Biochemist: What surface does this 77-residue minibinder cover on its target, a nuclear transport factor 2 family protein from Formosa?

The target sequence is: MKKLLFVAFSLTIMLSCKEPVKQYTTSSPEIETIKTLHKYFEDNNYDALTELYAEDAKIYENSFESKSASDVIKEGKEGRELIADYTFEGGVKCEMIINDAGEKWVNSWAHWKGTLKGGEKVIEVPIISRFLFEDGKIVKEYSYWDNLPSYIAFDEMASKKLENLEETLEEDK

The starting binder is: SPPTREEKLAAVAELKVLIANFKRMIRYRAGEAAVEELGFPLTEAEKKDPTTVAKKTSAQSKATPKRIAELLKRYLQ

Predicted structure:
């Protein structure tokens, strides 16, 4: 009787033995979601972007103040009107970390490369982002990049367009 | 209806101010040496008193790419 209980207890302990939870990975469904997010941006598939975010997701872009996913997507649509073409060159590098609180965070590094309509200067912008996932949806995003390269290209494009407008006014005198 | 000549002239005047302020913001962000490499040199007055550039940039920080693009889109067909 005591030996049978000991064997049954020992088998229960051995069946409960698990490997440690992996806290760092470069392969996960959440990472694939972030790669899909970048693909949707490249393809101008803004309707599909909303499906990747939780309804109340908070997105911080170069800011301490958050925006909703719908606001970020709307701003992306508006900004795309100024862009002739772009890509995330070389694909998007991702990693996932599960922190001590059990939260799943995907970190990403992107290389945005493009041109403005009416401009010739190639713009290259490194972008670093973090995404918090809950139930397969993005609930929080932090995205940071340097606006200076795009501002310089925008200034050149806007200055050329102003000159053209001034020329049409001189010709219409 | 298409914009009148008077409306275009007003837009040009506003765009000149907005683009000049945007250039000053770029110069402030990039620093003097980087600005010279990028083709946006400071004027002699700005070199002697950098606080004038910072004050104008702060007061004119509302000169955004969005406003400039809106005016250009409206009046440049």
């Amino acid at each position: 009787m005591k030996k049978l209980l000991f064997v049954a207890f020992s088998l229960t302990i051995m069946l409960s033995c698990k490997e440690p939870v992996k806290q760092y990975t470069t392969s996960s469904p959440e990472i694939e979601t972030i790669k899909t997010l970048h693909k949707y941006f490249e393809d101008n598939n803004y309707d599909a972007l909303t499906e990747l975010y939780a309804e109340d997701a908070k997105i911080y872009e170069n800011s301490f103040e958050s925006k909703s996913a719908s606001d970020v997507i709307k701003e992306g649509k508006e900004g795309r009107e100024l862009i002739a073409d772009y890509t995330f060159e070389g694909g998007v590098k991702c990693e996932m970390i599960i922190n001590d609180a059990g939260e799943k965070w995907v970190n990403s590094w992107a290389h945005w490369k493009g041109t403005l309509k009416g401009g010739e200067k190639v713009i290259e912008v490194p972008i670093i982002s973090r995404f918090l996932f809950e139930d397969g949806k993005i609930v929080k995003e932090y995205s940071y990049w340097d606006n200076l390269p795009s501002y310089i290209a925008f200034d050149e494009m806007a200055s050329k367009k102003l000159e053209n407008l001034e020329e049409t006014l001189e010709e219409d005198k | 209806s298409p914009p009148t000549r008077e409306e275009k002239l007003a837009a040009v005047a506003e765009l000149k101010v907005l683009i000049a302020n945007f250039k000053r913001m770029i110069r402030y962000r990039a620093g003097e040496a980087a600005v010279e490499e990028l083709g946006f040199p400071l004027t002699e007055a700005e070199k002697k008193d950098p606080t004038t550039v910072a004050k104008k940039t702060s007061a004119q920080s509302k000169a955004t790419p969005k406003r400039i693009a809106e005016l250009l889109k409206r009046y440049l067909q």

Structural biologist: Mainly one face of the target's C-terminal helical stretch, where aromatic rings and leucines lie among acidic residues. The binder meets it with its first and third helices. All structures and binding effects here are computed predictions, not measurements.

Biochemist: What does R29E/S58D do to binding?

Structural biologist: Predicted binding becomes stronger, making this the baseline, the design to beat. In the binder's first helix, Arg29 forms a salt bridge with target Asp146, whereas Glu29 rests against target Leu148. Position 58, in the third helix, has no steady contact either way. Binder Tyr75 also gains contact with target Leu165, while binder Lys73 loses its bridge to Glu81. Neither swap can take sole credit.

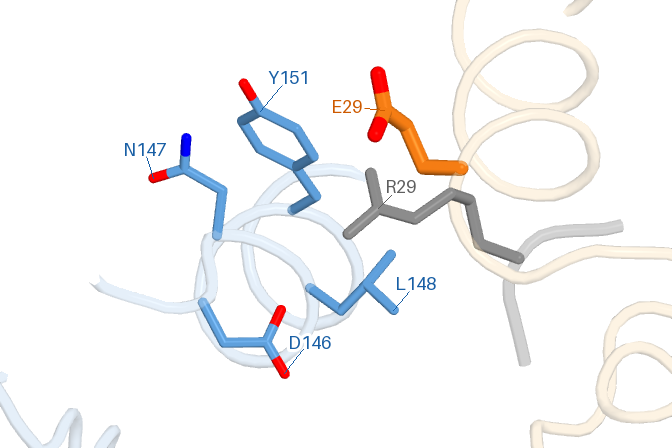
R29E near target Asp146, Leu148 and Tyr151, with the old side chain gray, the new one orange and target residues blue. Each close-up shows one of several predicted models, with close polar atoms joined by dashes; a bond that most other predictions lack is treated as absent in the text.

Biochemist: Does K8V/E29V send binding up, down or leave it flat?

Structural biologist: Far down, by prediction. In the baseline, binder Lys8 and Glu29 lie against target Leu169 and Leu148, respectively; the variant cannot be placed reliably. Valine is short, branched near the backbone and less suited to helices, so either swap could hurt.

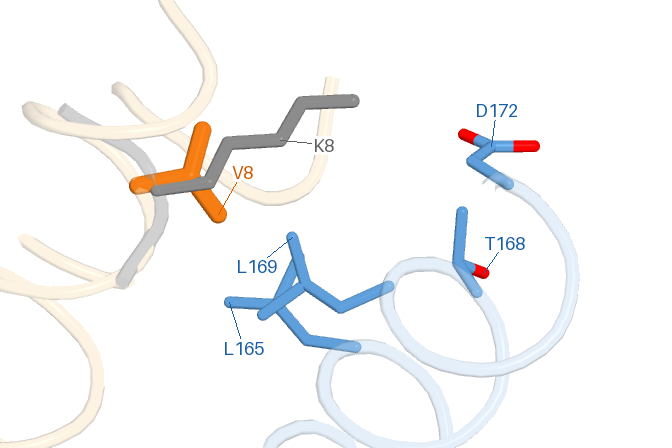
K8V near target Leu165, Thr168, Leu169 and Asp172.

Biochemist: Would K8E/I68T be a gain or a loss?

Structural biologist: A large predicted loss, with no trustworthy arrangement of the complex. Binder position 8, beside target Leu169, turns negative near target Asp172. In the binder's third helix, Ile68 covers target Phe154, and threonine offers less nonpolar surface. Repulsion and poorer packing are both plausible.

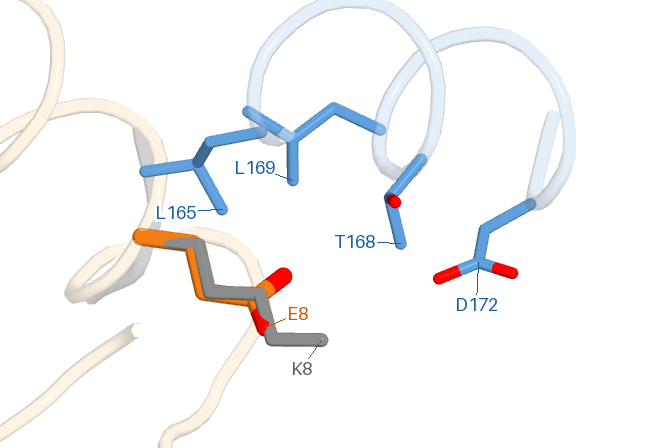
K8E beside target Leu165, Thr168, Leu169 and Asp172.

Biochemist: Does V12N/M25V bind more tightly than the baseline?

Structural biologist: No, it is expected to bind far less tightly, and its placement is uncertain. Binder Val12 nestles among target Leu162, Leu165, Glu166 and Leu169, where a polar asparagine may be costly to bury. Shortening binder Met25, which touches target Tyr151, could also contribute.

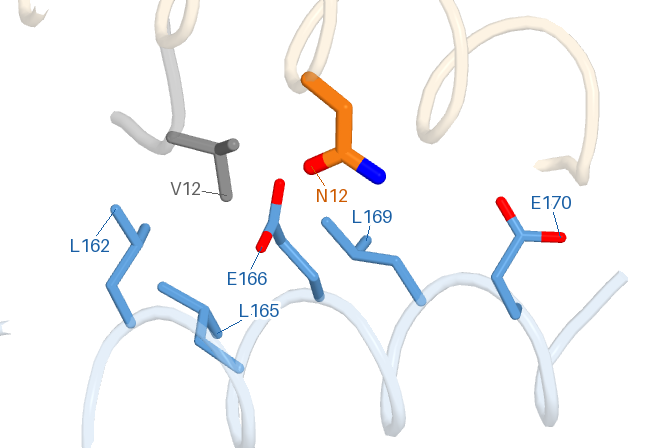
V12N laid onto the earlier design's pose, near target Leu162, Leu165, Glu166 and Leu169.

Biochemist: What follows from L9I/E29D?

Structural biologist: Predicted binding becomes much weaker. Binder position 9 keeps its contact with target Leu169, but Asp29 loses the contact glutamate makes with target Leu148, perhaps because it is one carbon shorter. Binder Lys23 also loses its hydrogen bond to target Ser159. Both new residues favor helices less, which may add to the cost.

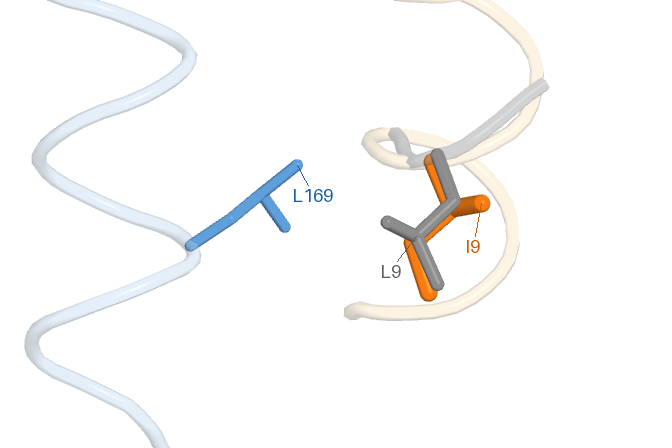
L9I beside target Leu169.

Biochemist: Up, down or flat for I19L/L76G?

Structural biologist: About flat in the prediction, so the baseline stays. Binder Leu19 meets target Ala158 and Leu162 just as isoleucine does. In the binder's tail, Leu76 lies against target Lys161, Asn164 and Leu165, while glycine only grazes Leu165, and binder Tyr75 loses its contact there too. Those tail contacts may contribute little.

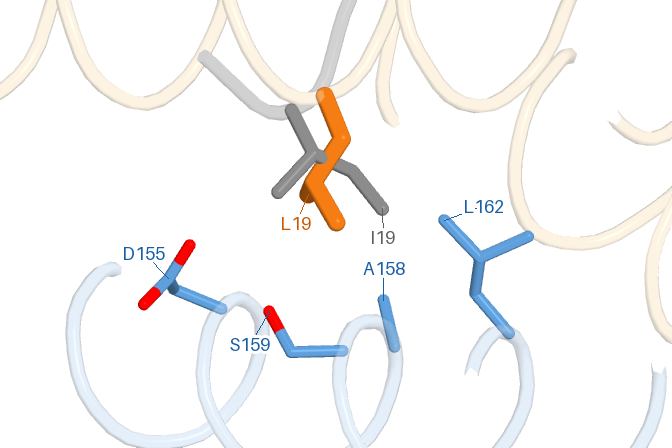
I19L near target Asp155, Ala158, Ser159 and Leu162.

Biochemist: Is E29R/L76A a gain or a loss?

Structural biologist: A computed gain, and the new baseline. Restoring binder Arg29 trades the contact with target Leu148 for the salt bridge to Asp146, a sensible charge match. Binder Ala76 retains only target Leu165, which binder Tyr75 no longer touches. Since arginine returns in an improved variant, the earlier gain need not have come from glutamate.

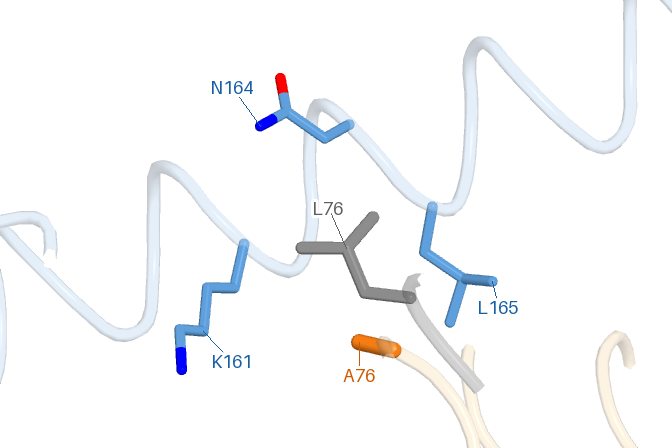
L76A near target Lys161, Asn164 and Leu165.

Biochemist: Does R5K/K16E hold the target more tightly than that baseline?

Structural biologist: No, far less tightly by prediction, with no dependable binding geometry. In the baseline's first helix, Arg5 touches target Leu169 and hydrogen-bonds to its backbone, while Lys16 pairs with target Glu166. Lysine shortens the reach at position 5, and glutamate at 16 probably turns attraction into repulsion.

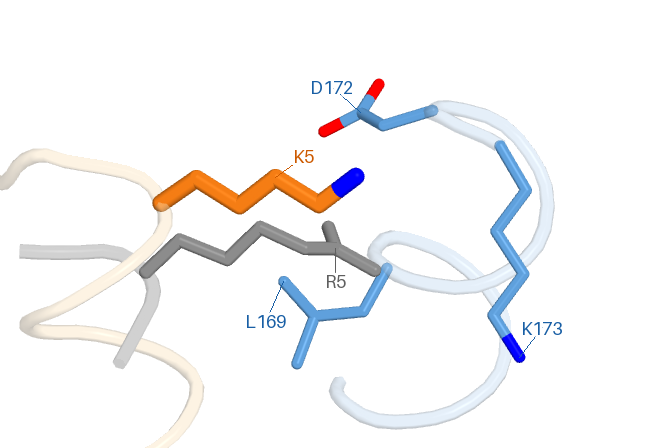
R5K near target Leu169, Asp172 and Lys173.

Biochemist: What consequence does R5K/P65K have?

Structural biologist: Modelled binding becomes stronger, and both swaps carry forward. Binder Lys5 loses the hydrogen bond and only brushes target Leu169, Asp172 and Lys173. Binder Lys65 spans target Tyr151 and Phe154, where proline reaches only Phe154; removing proline may also steady the third helix. Binder Ile26 and Arg29 gain contact with target Leu148, and Arg29 hydrogen-bonds to target Asn147, while binder Met25 leaves Tyr151. Tolerance of R5K here points to K16E as the likelier cause of the preceding loss.

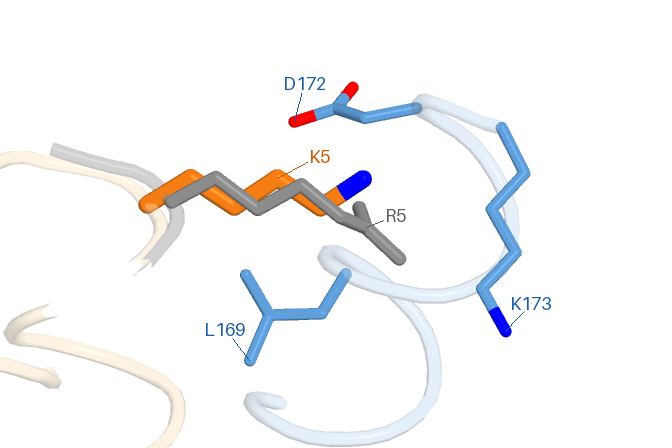
R5K beside target Leu169, Asp172 and Lys173.

Biochemist: Is binding up, down or flat with K8I/L72V?

Structural biologist: Sharply down in the prediction, and the complex is too uncertain to read new contacts. Binder Lys8 normally touches target Leu169, and binder Leu72 reaches Ala158 and Lys161, which valine may be too short to do. Valine, glutamate and isoleucine at position 8 all accompany large losses, suggesting lysine matters, though each comes with another swap.

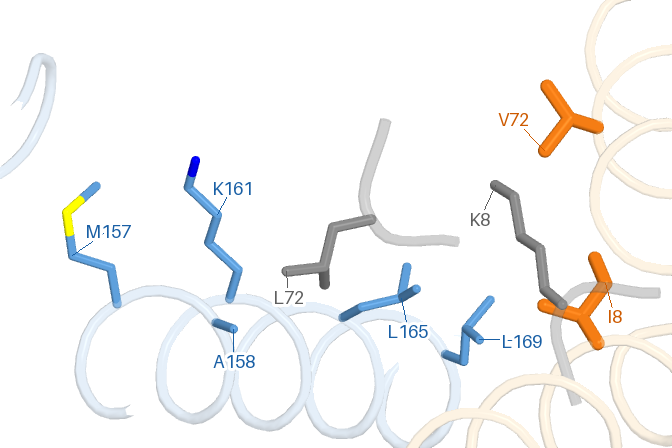
K8I/L72V near target Ala158, Lys161, Leu165 and Leu169.

Biochemist: Would binding gain or lose from A34P/S61T?

Structural biologist: It is predicted to gain, and this becomes the baseline. Binder position 34 sits in a loop without steady target contact before or after; proline might stiffen it. Binder Thr61 meets target Tyr151 as serine does, with an extra methyl group to offer the ring. Binder Lys55 gains a salt bridge to target Glu65, while binder Ile26 loses Leu148 and Arg29 loses its bond to Asn147. The contacts don't reveal which swap helps.

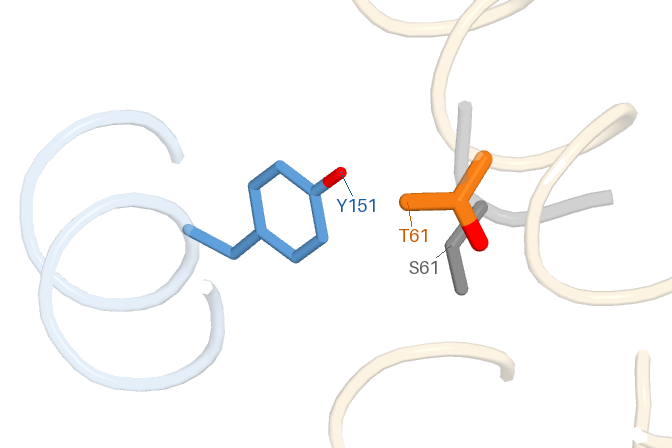
S61T beside target Tyr151.

Biochemist: Does I19V/A76K bind more tightly?

Structural biologist: No, about as tightly by prediction, so it isn't kept. Binder Val19 keeps target Leu162 but loses Ala158, and binder Lys76 gives up alanine's contact with Leu165. Meanwhile, binder Lys8 gains target Leu165 and a hydrogen bond to Thr168, and binder Val12 exchanges Leu162 for Leu169. These shifts may cancel.

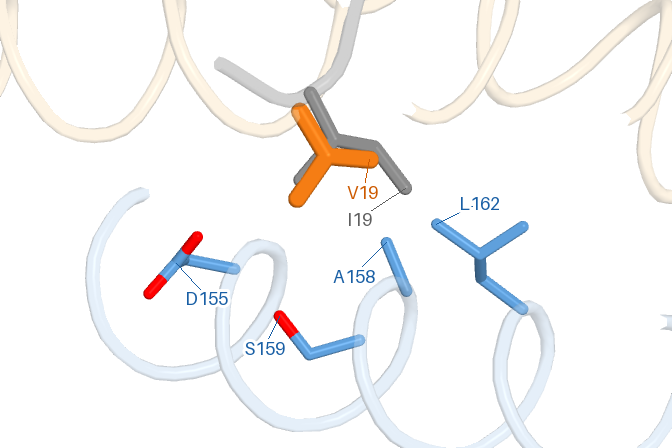
I19V near target Asp155, Ala158, Ser159 and Leu162.

Biochemist: How does I19N/R29M affect binding?

Structural biologist: Predicted binding is essentially unchanged, and the baseline stands. Binder Asn19 only skims target Asp155, Ala158, Ser159 and Leu162, replacing isoleucine's firmer contacts. Binder Arg29 now lies against target Leu148 and Tyr151, and methionine keeps just Tyr151. The thinner contacts don't explain why the variant holds up.

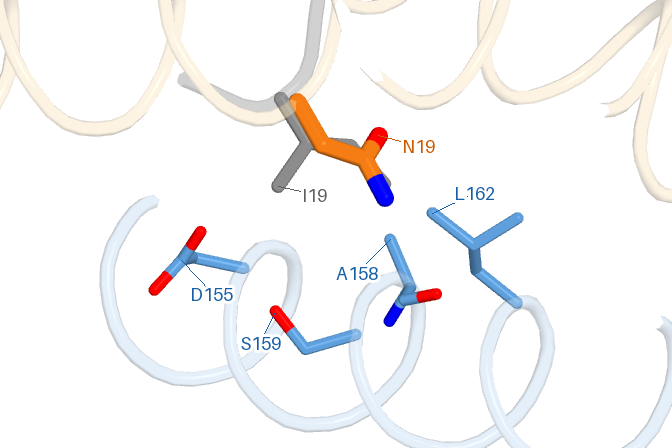
I19N near target Asp155, Ala158, Ser159 and Leu162.

Biochemist: Up, down or flat for A30L/T61F?

Structural biologist: Roughly flat, as computed, so neither swap stays. Binder Leu30 settles against target Leu148, which alanine hardly reaches, and binder Phe61 meets target Tyr151 as threonine does. Extra nonpolar bulk here brings no apparent benefit.

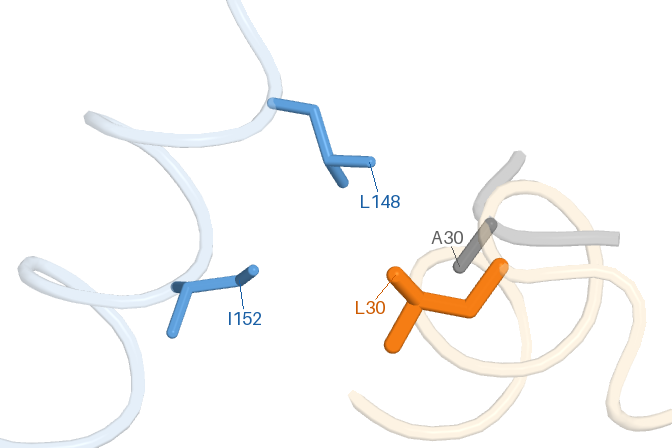
A30L near target Leu148 and Ile152.

Biochemist: Is D58H/A69S a gain or a loss?

Structural biologist: A predicted loss. Binder His58 lacks aspartate's faint contact with target Tyr151. Binder Ala69 sits against target Phe154, while serine only grazes it and Leu82. A hydroxyl may suit that nonpolar patch poorly, but the two swaps aren't separated.

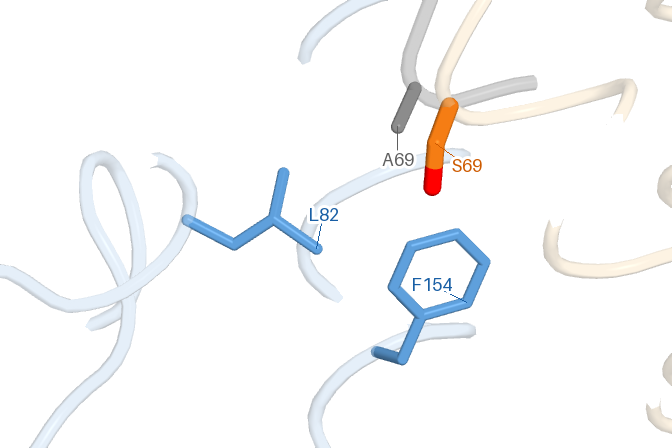
A69S near target Leu82 and Phe154.

Biochemist: Which design is best overall?

Structural biologist: The one carrying R5K/A34P/S58D/S61T/P65K/L76A, predicted to bind far better than the start, with a confidently modelled interface.

Its sequence is: SPPTKEEKLAAVAELKVLIANFKRMIRYRAGEAPVEELGFPLTEAEKKDPTTVAKKTDAQTKATKKRIAELLKRYAQ

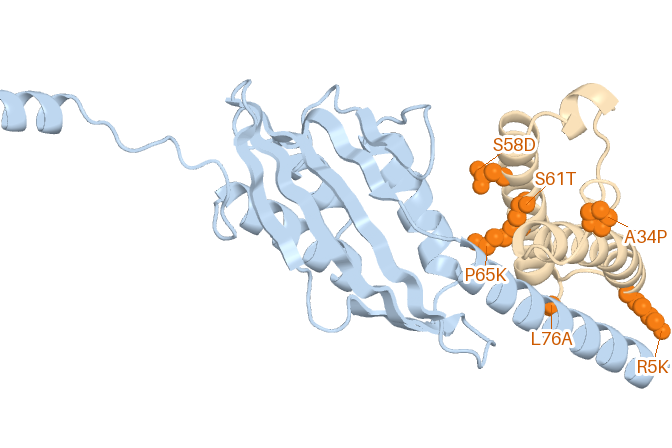
The final complex, with the target pale blue, the binder pale orange and side chains that differ from the start as orange spheres.

Biochemist: So what does this target want from a binder?

Structural biologist: The predictions favor a nonpolar stripe bordered by positive charges. Binder Leu9, Val12 and Leu15, with the carbon chain of Lys8, cover the target's Leu162, Leu165 and Leu169, and binder Ile19 and Leu72 flank Ala158. Binder Phe22, Ile26, Thr61, Lys65, Ile68 and Ala69 surround the target's Tyr151 and Phe154. Binder Lys16, Lys23, Lys55 and Lys73 pair with target Glu166, Asp155, Glu65 and Glu81, respectively.

Binder positions 19 and 76 appear forgiving, and added bulk at 30 and 61 seems unnecessary. Since the swaps come in pairs, the cautions are inferences: the predictions favor keeping lysine at 8 and 16, avoiding polar residues at 12, 68 and 69, and not shortening Leu72 to valine or position 29 to valine or aspartate.